# Nanobody design against the ribosomal silencing factor RsfS

Target, RsfS from the PVC group: MNSLELAQALARALDEKQASAIRVLDVRKTSSITDFHILATGTSSPHLRALANELRARLKELGVPGYRSTGTPESGWVVSDCVDVIVHLFSPEARAYYDLDDLWKDAPVIDV

Starting nanobody (VHH), the first baseline: EVQLVESGGGLVQAGGSLRLSCVASGIPISKLILAWYRQPPGNERDWVATILAGSTEYADSVKGRFTVSRDNAKNTLYLQMNSLEPEDTATYYCWDYVREIWGQGTLVTVSS

Computed backbone of the complex, before any changes:
């Protein structure tokens, strides 16, 4: 599974669990550490936990090794680093505060 | 605009302790995913630790000896290094994960 297929699979998994404002950002031309960033919003700490658990389950199902998770649902920002794809799960407040949408506003957006 | 400046390196005897600082400018440090890396003489950079929103992760080689912490009021990330060994000799770098920005590094030399 290439990095684009992985990014799309993870974005679909987040959508199935009702994450909002899902954006898949193609950073292959500008990043030295990853191919895609995914930004997504959950409505509460339990929702963020459910989204993070879904990513972990899907990555295990797909046989993706060596991913790292950082942050907590209670903090409003959880990061799942799958090397070729990095997923950022935000509360609405954290997404506005950290403003990564603006940081990567020039990155191509992948349709999912 | 965003800059990271490390300090606190120096010469220390094996078994000793040292605290490194990384001062961020141009953005509140609370908005960053920060990591410590180190580059031993003649080798590649190795990951040491990462902090996101109060969550920390450490390389196995430093677990129990190194502690990452953050002072938002001083806009500073710290690396407390205890029980230092000669193999900890390296230039230590602060890294902003999202913006992919390195500091200039600070040299730590551990003598036997």
């Amino acid at each position: 599974m290439n990095s684009l297929e992985l990014a799309q699979a993870l974005a679909r998994a987040l959508d199935e669990k009702q994450a909002s404002a899902i954006r898949v950002l193609d950073v292959r031309k500008t990043s030295s550490i990853t191919d895609f960033h995914i930004l997504a919003t959950g409505t509460s700490s339990p929702h963020l936990r459910a989204l993070a658990n879904e990513l972990r389950a899907r990555l295990k199902e797909l046989g993706v090794p060596g991913y790292r998770s950082t942050g907590t649902p209670e903090s409003g920002w959880v990061v799942s680093d799958c090397v070729d794809v990095i997923v950022h799960l935000f509360s609405p407040e954290a997404r506005a505060y950290y403003d990564l949408d603006d940081l990567w506003k020039d990155a191509p957006v992948i349709d999912v | 605009e965003v800059q990271l400046v490390e300090s606190g390196g120096g010469l220390v005897q094996a078994g000793g302790s040292l605290r490194l600082s990384c001062v961020a400018s141009g953005i509140p440090i609370s908005k960053l995913i920060l990591a410590w890396y180190r580059q031993p003489p003649g080798n590649e950079r190795d990951w040491v630790a990462t902090i996101l929103a109060g969550s920390t992760e450490y390389a196995d080689s430093v677990k129990g000896r190194f502690t990452v912490s953050r002072d938002n009021a001083k806009n500073t990330l710290y690396l407390q290094m205890n029980s230092l060994e000669p193999e900890d000799t390296a230039t230590y770098y602060c890294w902003d994960y999202v913006r992919e920005i390195w500091g200039q590094g600070t040299l730590v030399t551990v003598s036997s």

The site spanned the target's S31–T34 loop, a sheet surface including R68, T70, W77, V79, D81 and I86, and helical residues including Y97, L100, L103 and W104. Numbering ran sequentially along each chain, without an antibody scheme. All structures and mutation effects came from computation rather than experiment.

## CDR3 at the target's S31–T34 loop and D81

The first candidate, E100Y in CDR3, ranked lower than the baseline. Glutamate had hydrogen-bonded to target S31 and S32 and rested against target I33. Tyrosine stayed against S31 and bonded to target H37, but gave up the loop's hydrogen bonds, probably a poor trade. Elsewhere, binder Y37 gained a bond to target R68, while binder S30 lost its bond to target Y97.

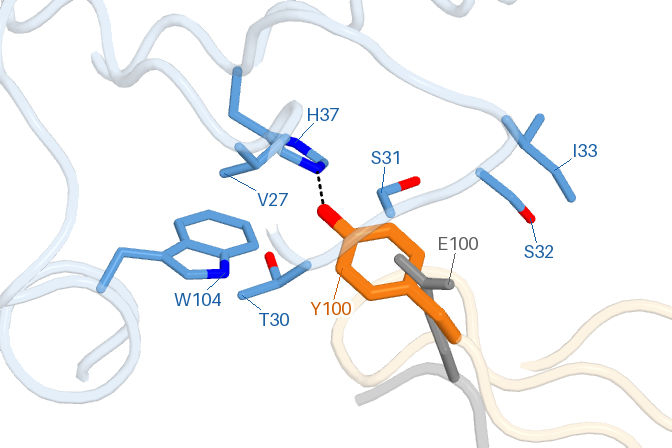
E100Y near target S31, S32, I33 and H37, with the old side chain gray, the new one orange and target residues blue. Each close-up shows one of several predicted models, with close polar atoms joined by dashes; a bond that most other predictions lack is treated as absent in the text.

Binder mutation Y97R came out ahead in the prediction and became the baseline. Tyrosine had hydrogen-bonded to target D81 and lain against I86. Arginine kept the I86 contact, formed a salt bridge with D81, and bonded to target T34 and the backbone of V83. Pairing a positive charge with the aspartate likely outweighed the contacts that faded elsewhere, between binder S30 and target Y97 and between binder V98 and target L100.

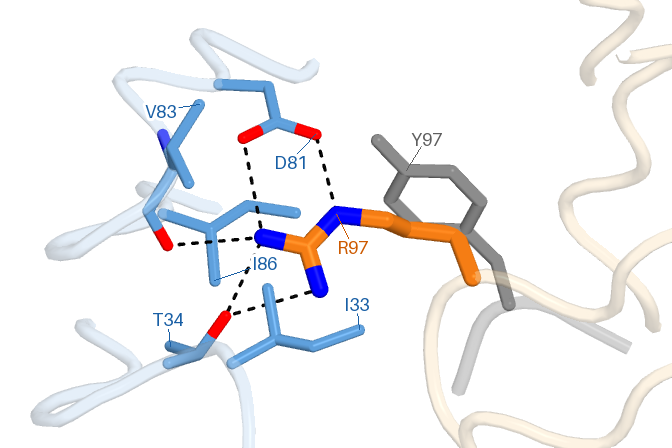
Y97R beside target T34, D81, V83 and I86.

On this baseline, E100Y was disfavored by the calculation. The ring lay against target S31 and T34 and bonded to H37, but glutamate's hydrogen bonds to S31 and the S32 backbone disappeared.

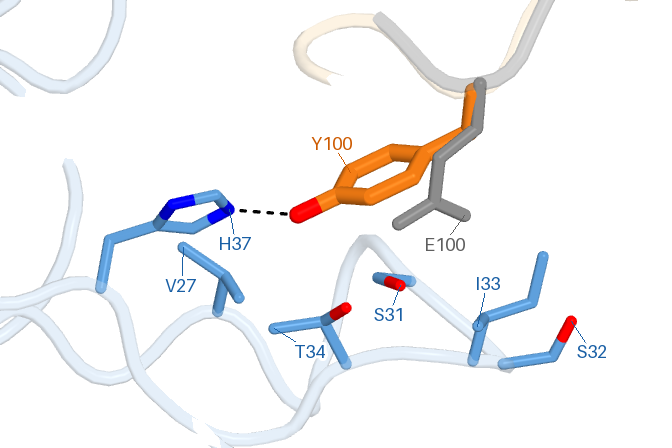
E100Y among target S31, S32, T34 and H37.

E100N also ranked lower. Asparagine bonded to target S32 and still touched target I33, but lost S31. Glutamate's reach and carboxylate seemed to suit the loop's hydroxyl and backbone donors better than either neutral replacement.

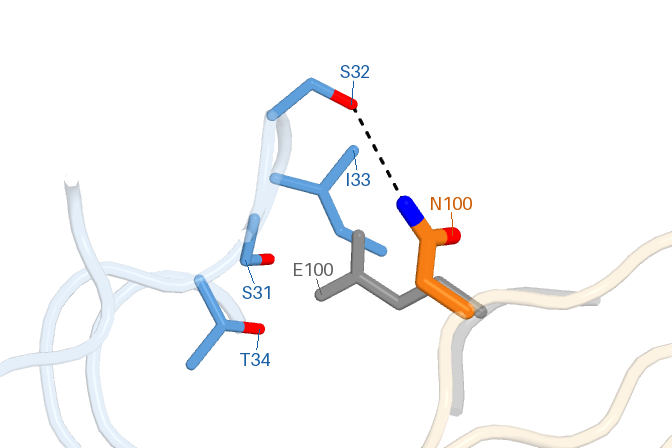
E100N next to target S31, S32 and I33.

With W95L, predicted affinity was about unchanged. Tryptophan had leaned on target I33, whereas leucine found no lasting contact. New contacts may have compensated: binder I33 met target V79, and binder E100 pressed against target S32 and bonded to the backbone of target I33.

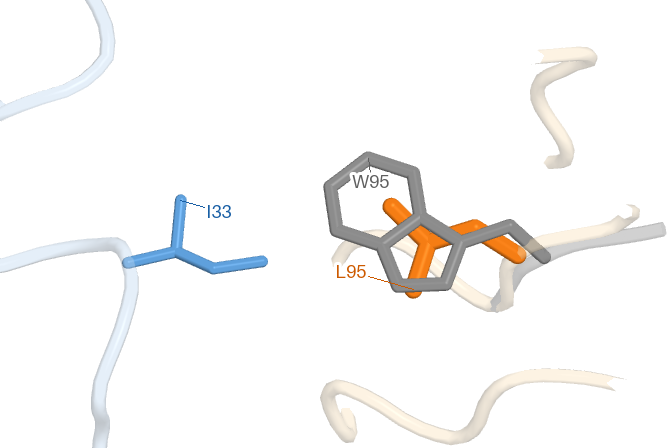
W95L near target I33.

## CDR1 and CDR2 at the helix and sheet

The CDR1 mutation S30D was favored by the calculation and was carried forward. Serine had by then only grazed target Y97 and Y98, while aspartate hydrogen-bonded to Y97. A carboxylate is a strong acceptor for a tyrosine hydroxyl, which plausibly explained the gain.

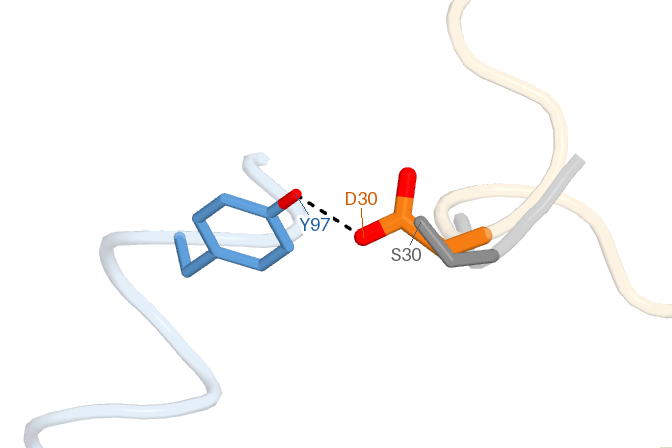
S30D beside target Y97.

Binder I33F ranked higher and joined R97 and D30 in the baseline. Isoleucine had sat against target W77, and phenylalanine lay on T70 and V79 instead. The broad ring probably covered this part of the sheet better, even though binder L52 lost its contact with target G71 and binder S55 lost its bond to that residue's backbone.

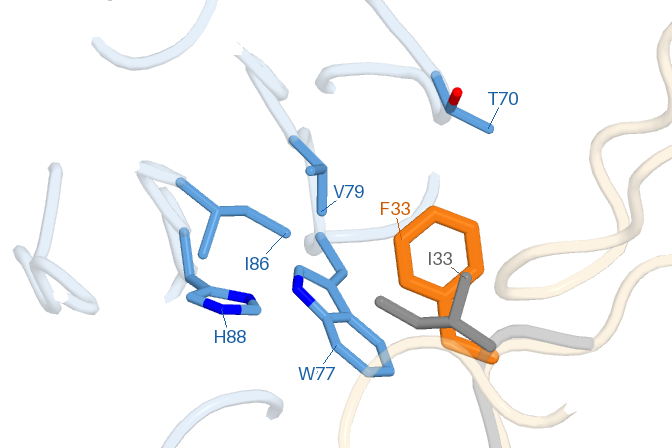
I33F over target T70, W77 and V79.

E57Q in CDR2 came out roughly level. Glutamate had only skirted target R68, S69 and T70. Glutamine settled against T70 and hydrogen-bonded to it and to the S69 backbone. Such bonds may have been worth little more than the bonds to water they replaced.

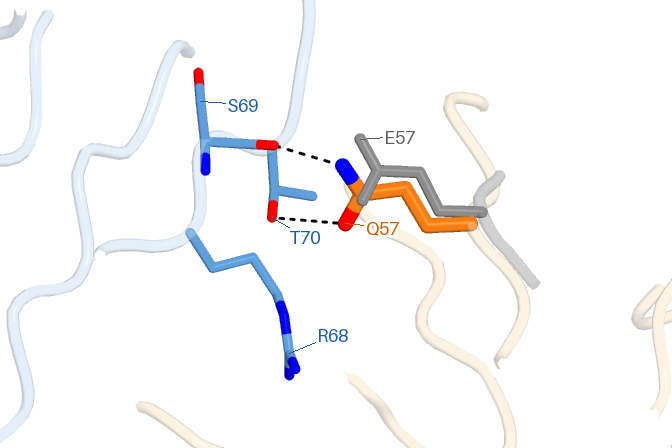
E57Q alongside target R68, S69 and T70.

## CDR3 and CDR2 across the site

Predicted affinity was lower for the candidate carrying V98M. Valine had nestled against target L100 and W104, and methionine kept both while reaching target H37 and H88. The contacts alone did not explain the drop, though a longer, flexible side chain may have been costly to fit.

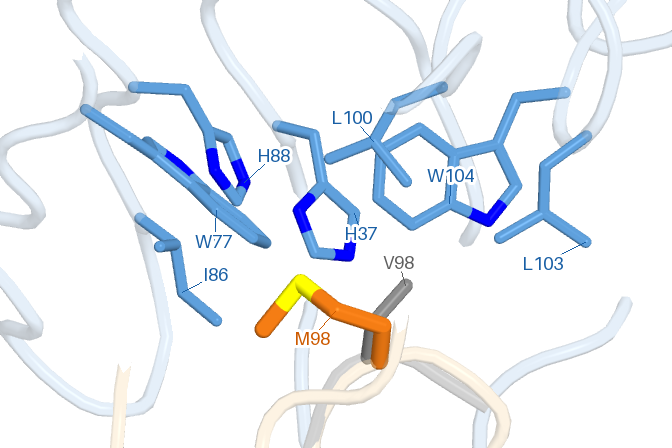
V98M among target H37, H88, L100 and W104.

E100Y, tried with D30 and F33 now present, came out behind in the prediction. As before, tyrosine met target S31, T34 and H37 at the expense of the hydrogen bonds to S31 and S32. Bonding to H37 apparently could not replace that hold on the loop.

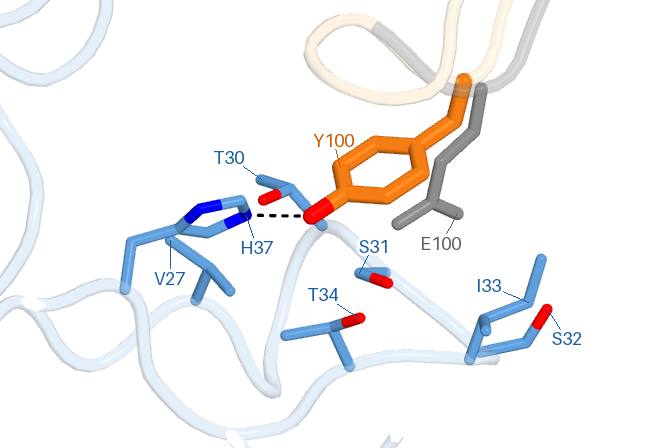
E100Y near target S31, S32, T34 and H37.

A53G in CDR2 left the ranking essentially unchanged. Alanine had just brushed target S75, W77 and Y98, and glycine made no persistent contact, so the methyl group seemed to contribute little.

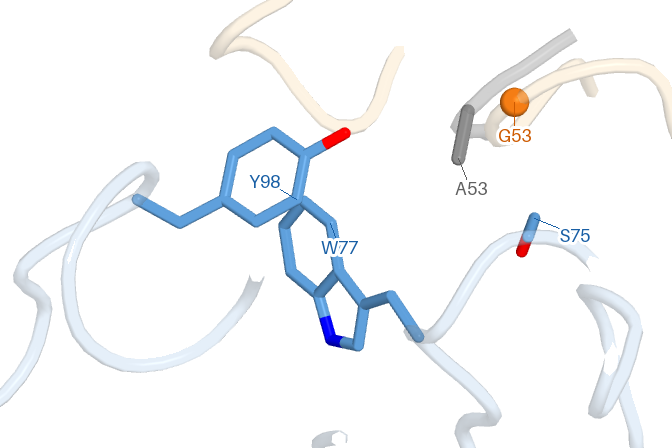
A53G near target S75, W77 and Y98.

The V98T candidate ranked about even with the baseline. Threonine retained valine's contact with target W104 but not with L100. Since threonine shares valine's branched shape and methionine had fared worse, compactness may have mattered more here than a fully nonpolar side chain.

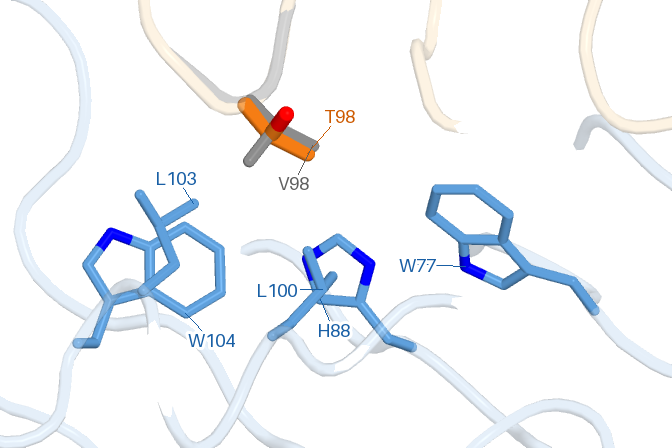
V98T beside target L100 and W104.

W95D was strongly disfavored by the calculation. Like leucine, aspartate lost tryptophan's contact with target I33, but this time binder R97 also let go of target T34, V83 and I86. Because leucine had been tolerated, the likely problem was a negative charge in a nonpolar spot, which may have drawn the arginine out of place.

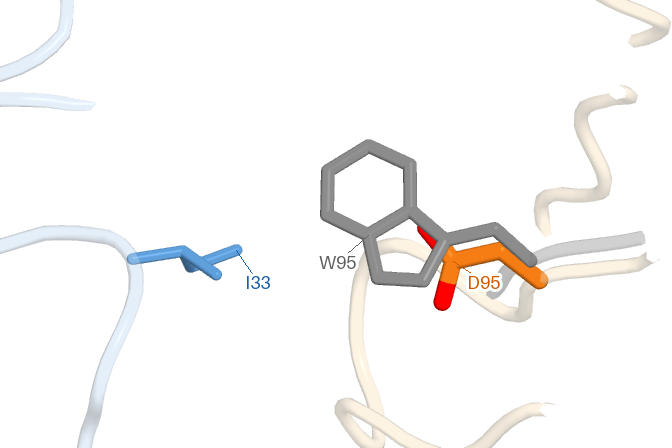
W95D near target I33.

Reverting binder position 97 with R97Y lowered predicted affinity. Arginine's salt bridge to target D81 and its contacts with T34, V83 and I86 vanished, leaving tyrosine only faintly touching target I33 and R68. Binder L52 regained target G71 and binder V98 regained target L103, but these apparently did not make up for the lost charge pair.

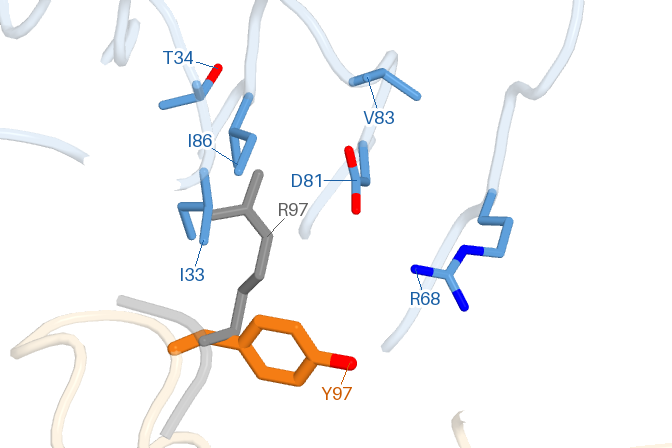
R97Y among target I33, T34, R68, D81, V83 and I86.

R99P came out far behind in the prediction. Proline touched target L103 just as arginine had, but binder E100 no longer lay against target S31 or bonded to the S32 backbone, and binder D30 sat less closely on target Y97. Proline's constrained backbone probably reshaped CDR3 and displaced the neighboring glutamate.

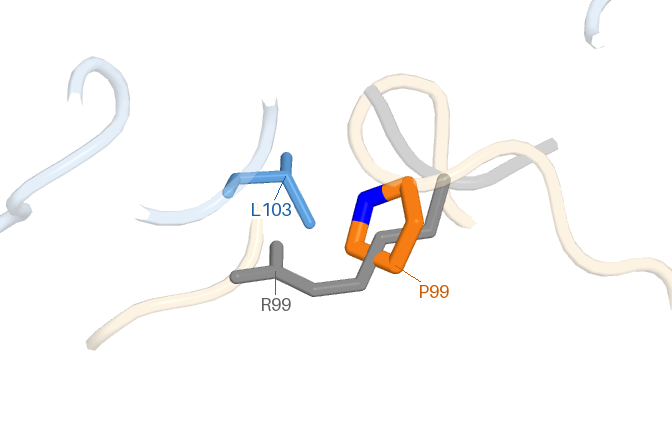
R99P beside target L103.

For E57W, the calculation showed no clear preference. Where glutamate had made only glancing contact, tryptophan covered target T70 and G71. Binder L52 also reached G71, but binder F33 lost T70 and binder S55 lost G71. The large ring seemed mainly to redistribute packing among its neighbors.

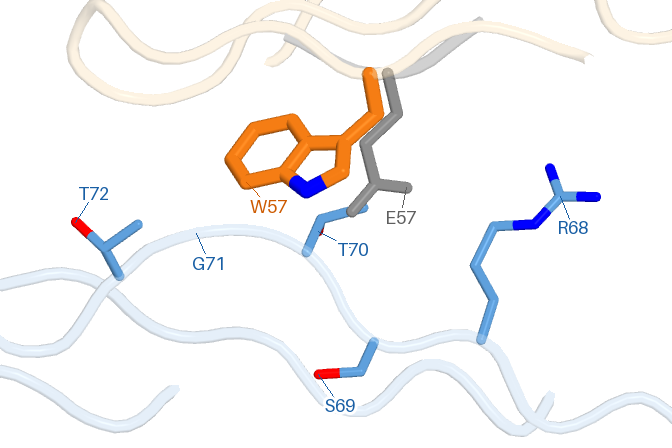
E57W over target T70 and G71.

R97K ranked on a par with the baseline, which kept its arginine. Lysine preserved the salt bridge to target D81 without the contacts to T34, V83 and I86. Together with the tyrosine results, this pointed to positive charge as the main requirement at this position.

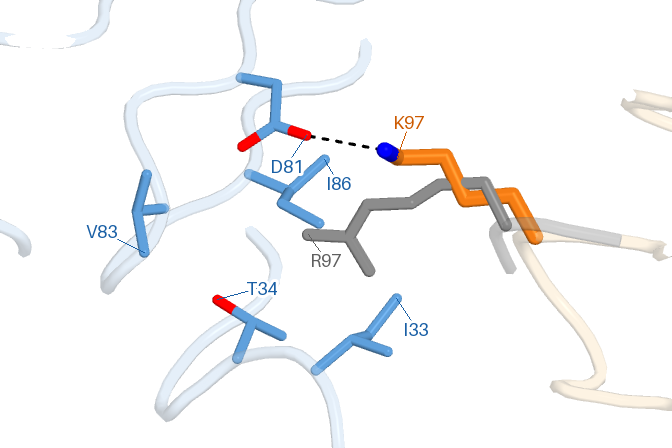
R97K near target T34, D81, V83 and I86.

## The overall interface

The best design carried S30D, I33F and Y97R. It ranked far higher than the starting nanobody, and its interface was predicted with confidence.

Final sequence: EVQLVESGGGLVQAGGSLRLSCVASGIPIDKLFLAWYRQPPGNERDWVATILAGSTEYADSVKGRFTVSRDNAKNTLYLQMNSLEPEDTATYYCWDRVREIWGQGTLVTVSS

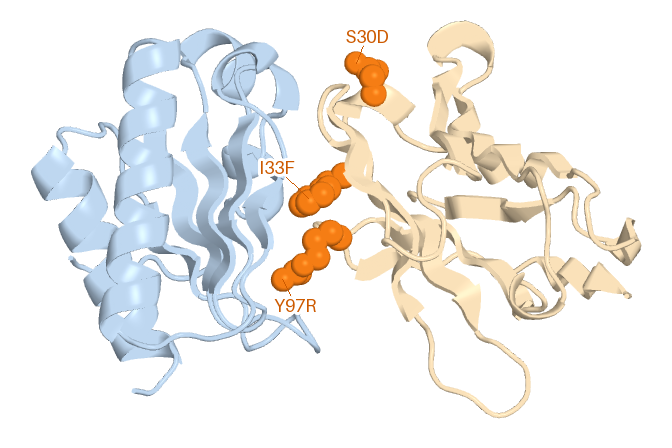
The final complex, with the target pale blue, the binder pale orange and the side chains that differ from the start as orange spheres.

The predictions favored a positive side chain at binder position 97, arginine or lysine, paired with target D81. They preferred glutamate at 100 for the target's S31 and S32, aspartate at 30 for target Y97, and phenylalanine at 33 over target T70 and V79. Binder position 98 suited a compact, branched residue against target W104, and position 95 accepted either nonpolar option, tryptophan or leucine. Binder K31, W47, L52 and S55 supplied further packing but were never varied, while positions 53 and 57 were indifferent to the mutations tried.

The calculations argued most strongly against aspartate at binder position 95 and proline at 99, both of which disturbed other residues' contacts. They also disfavored tyrosine at 97, methionine at 98, and tyrosine or asparagine at 100.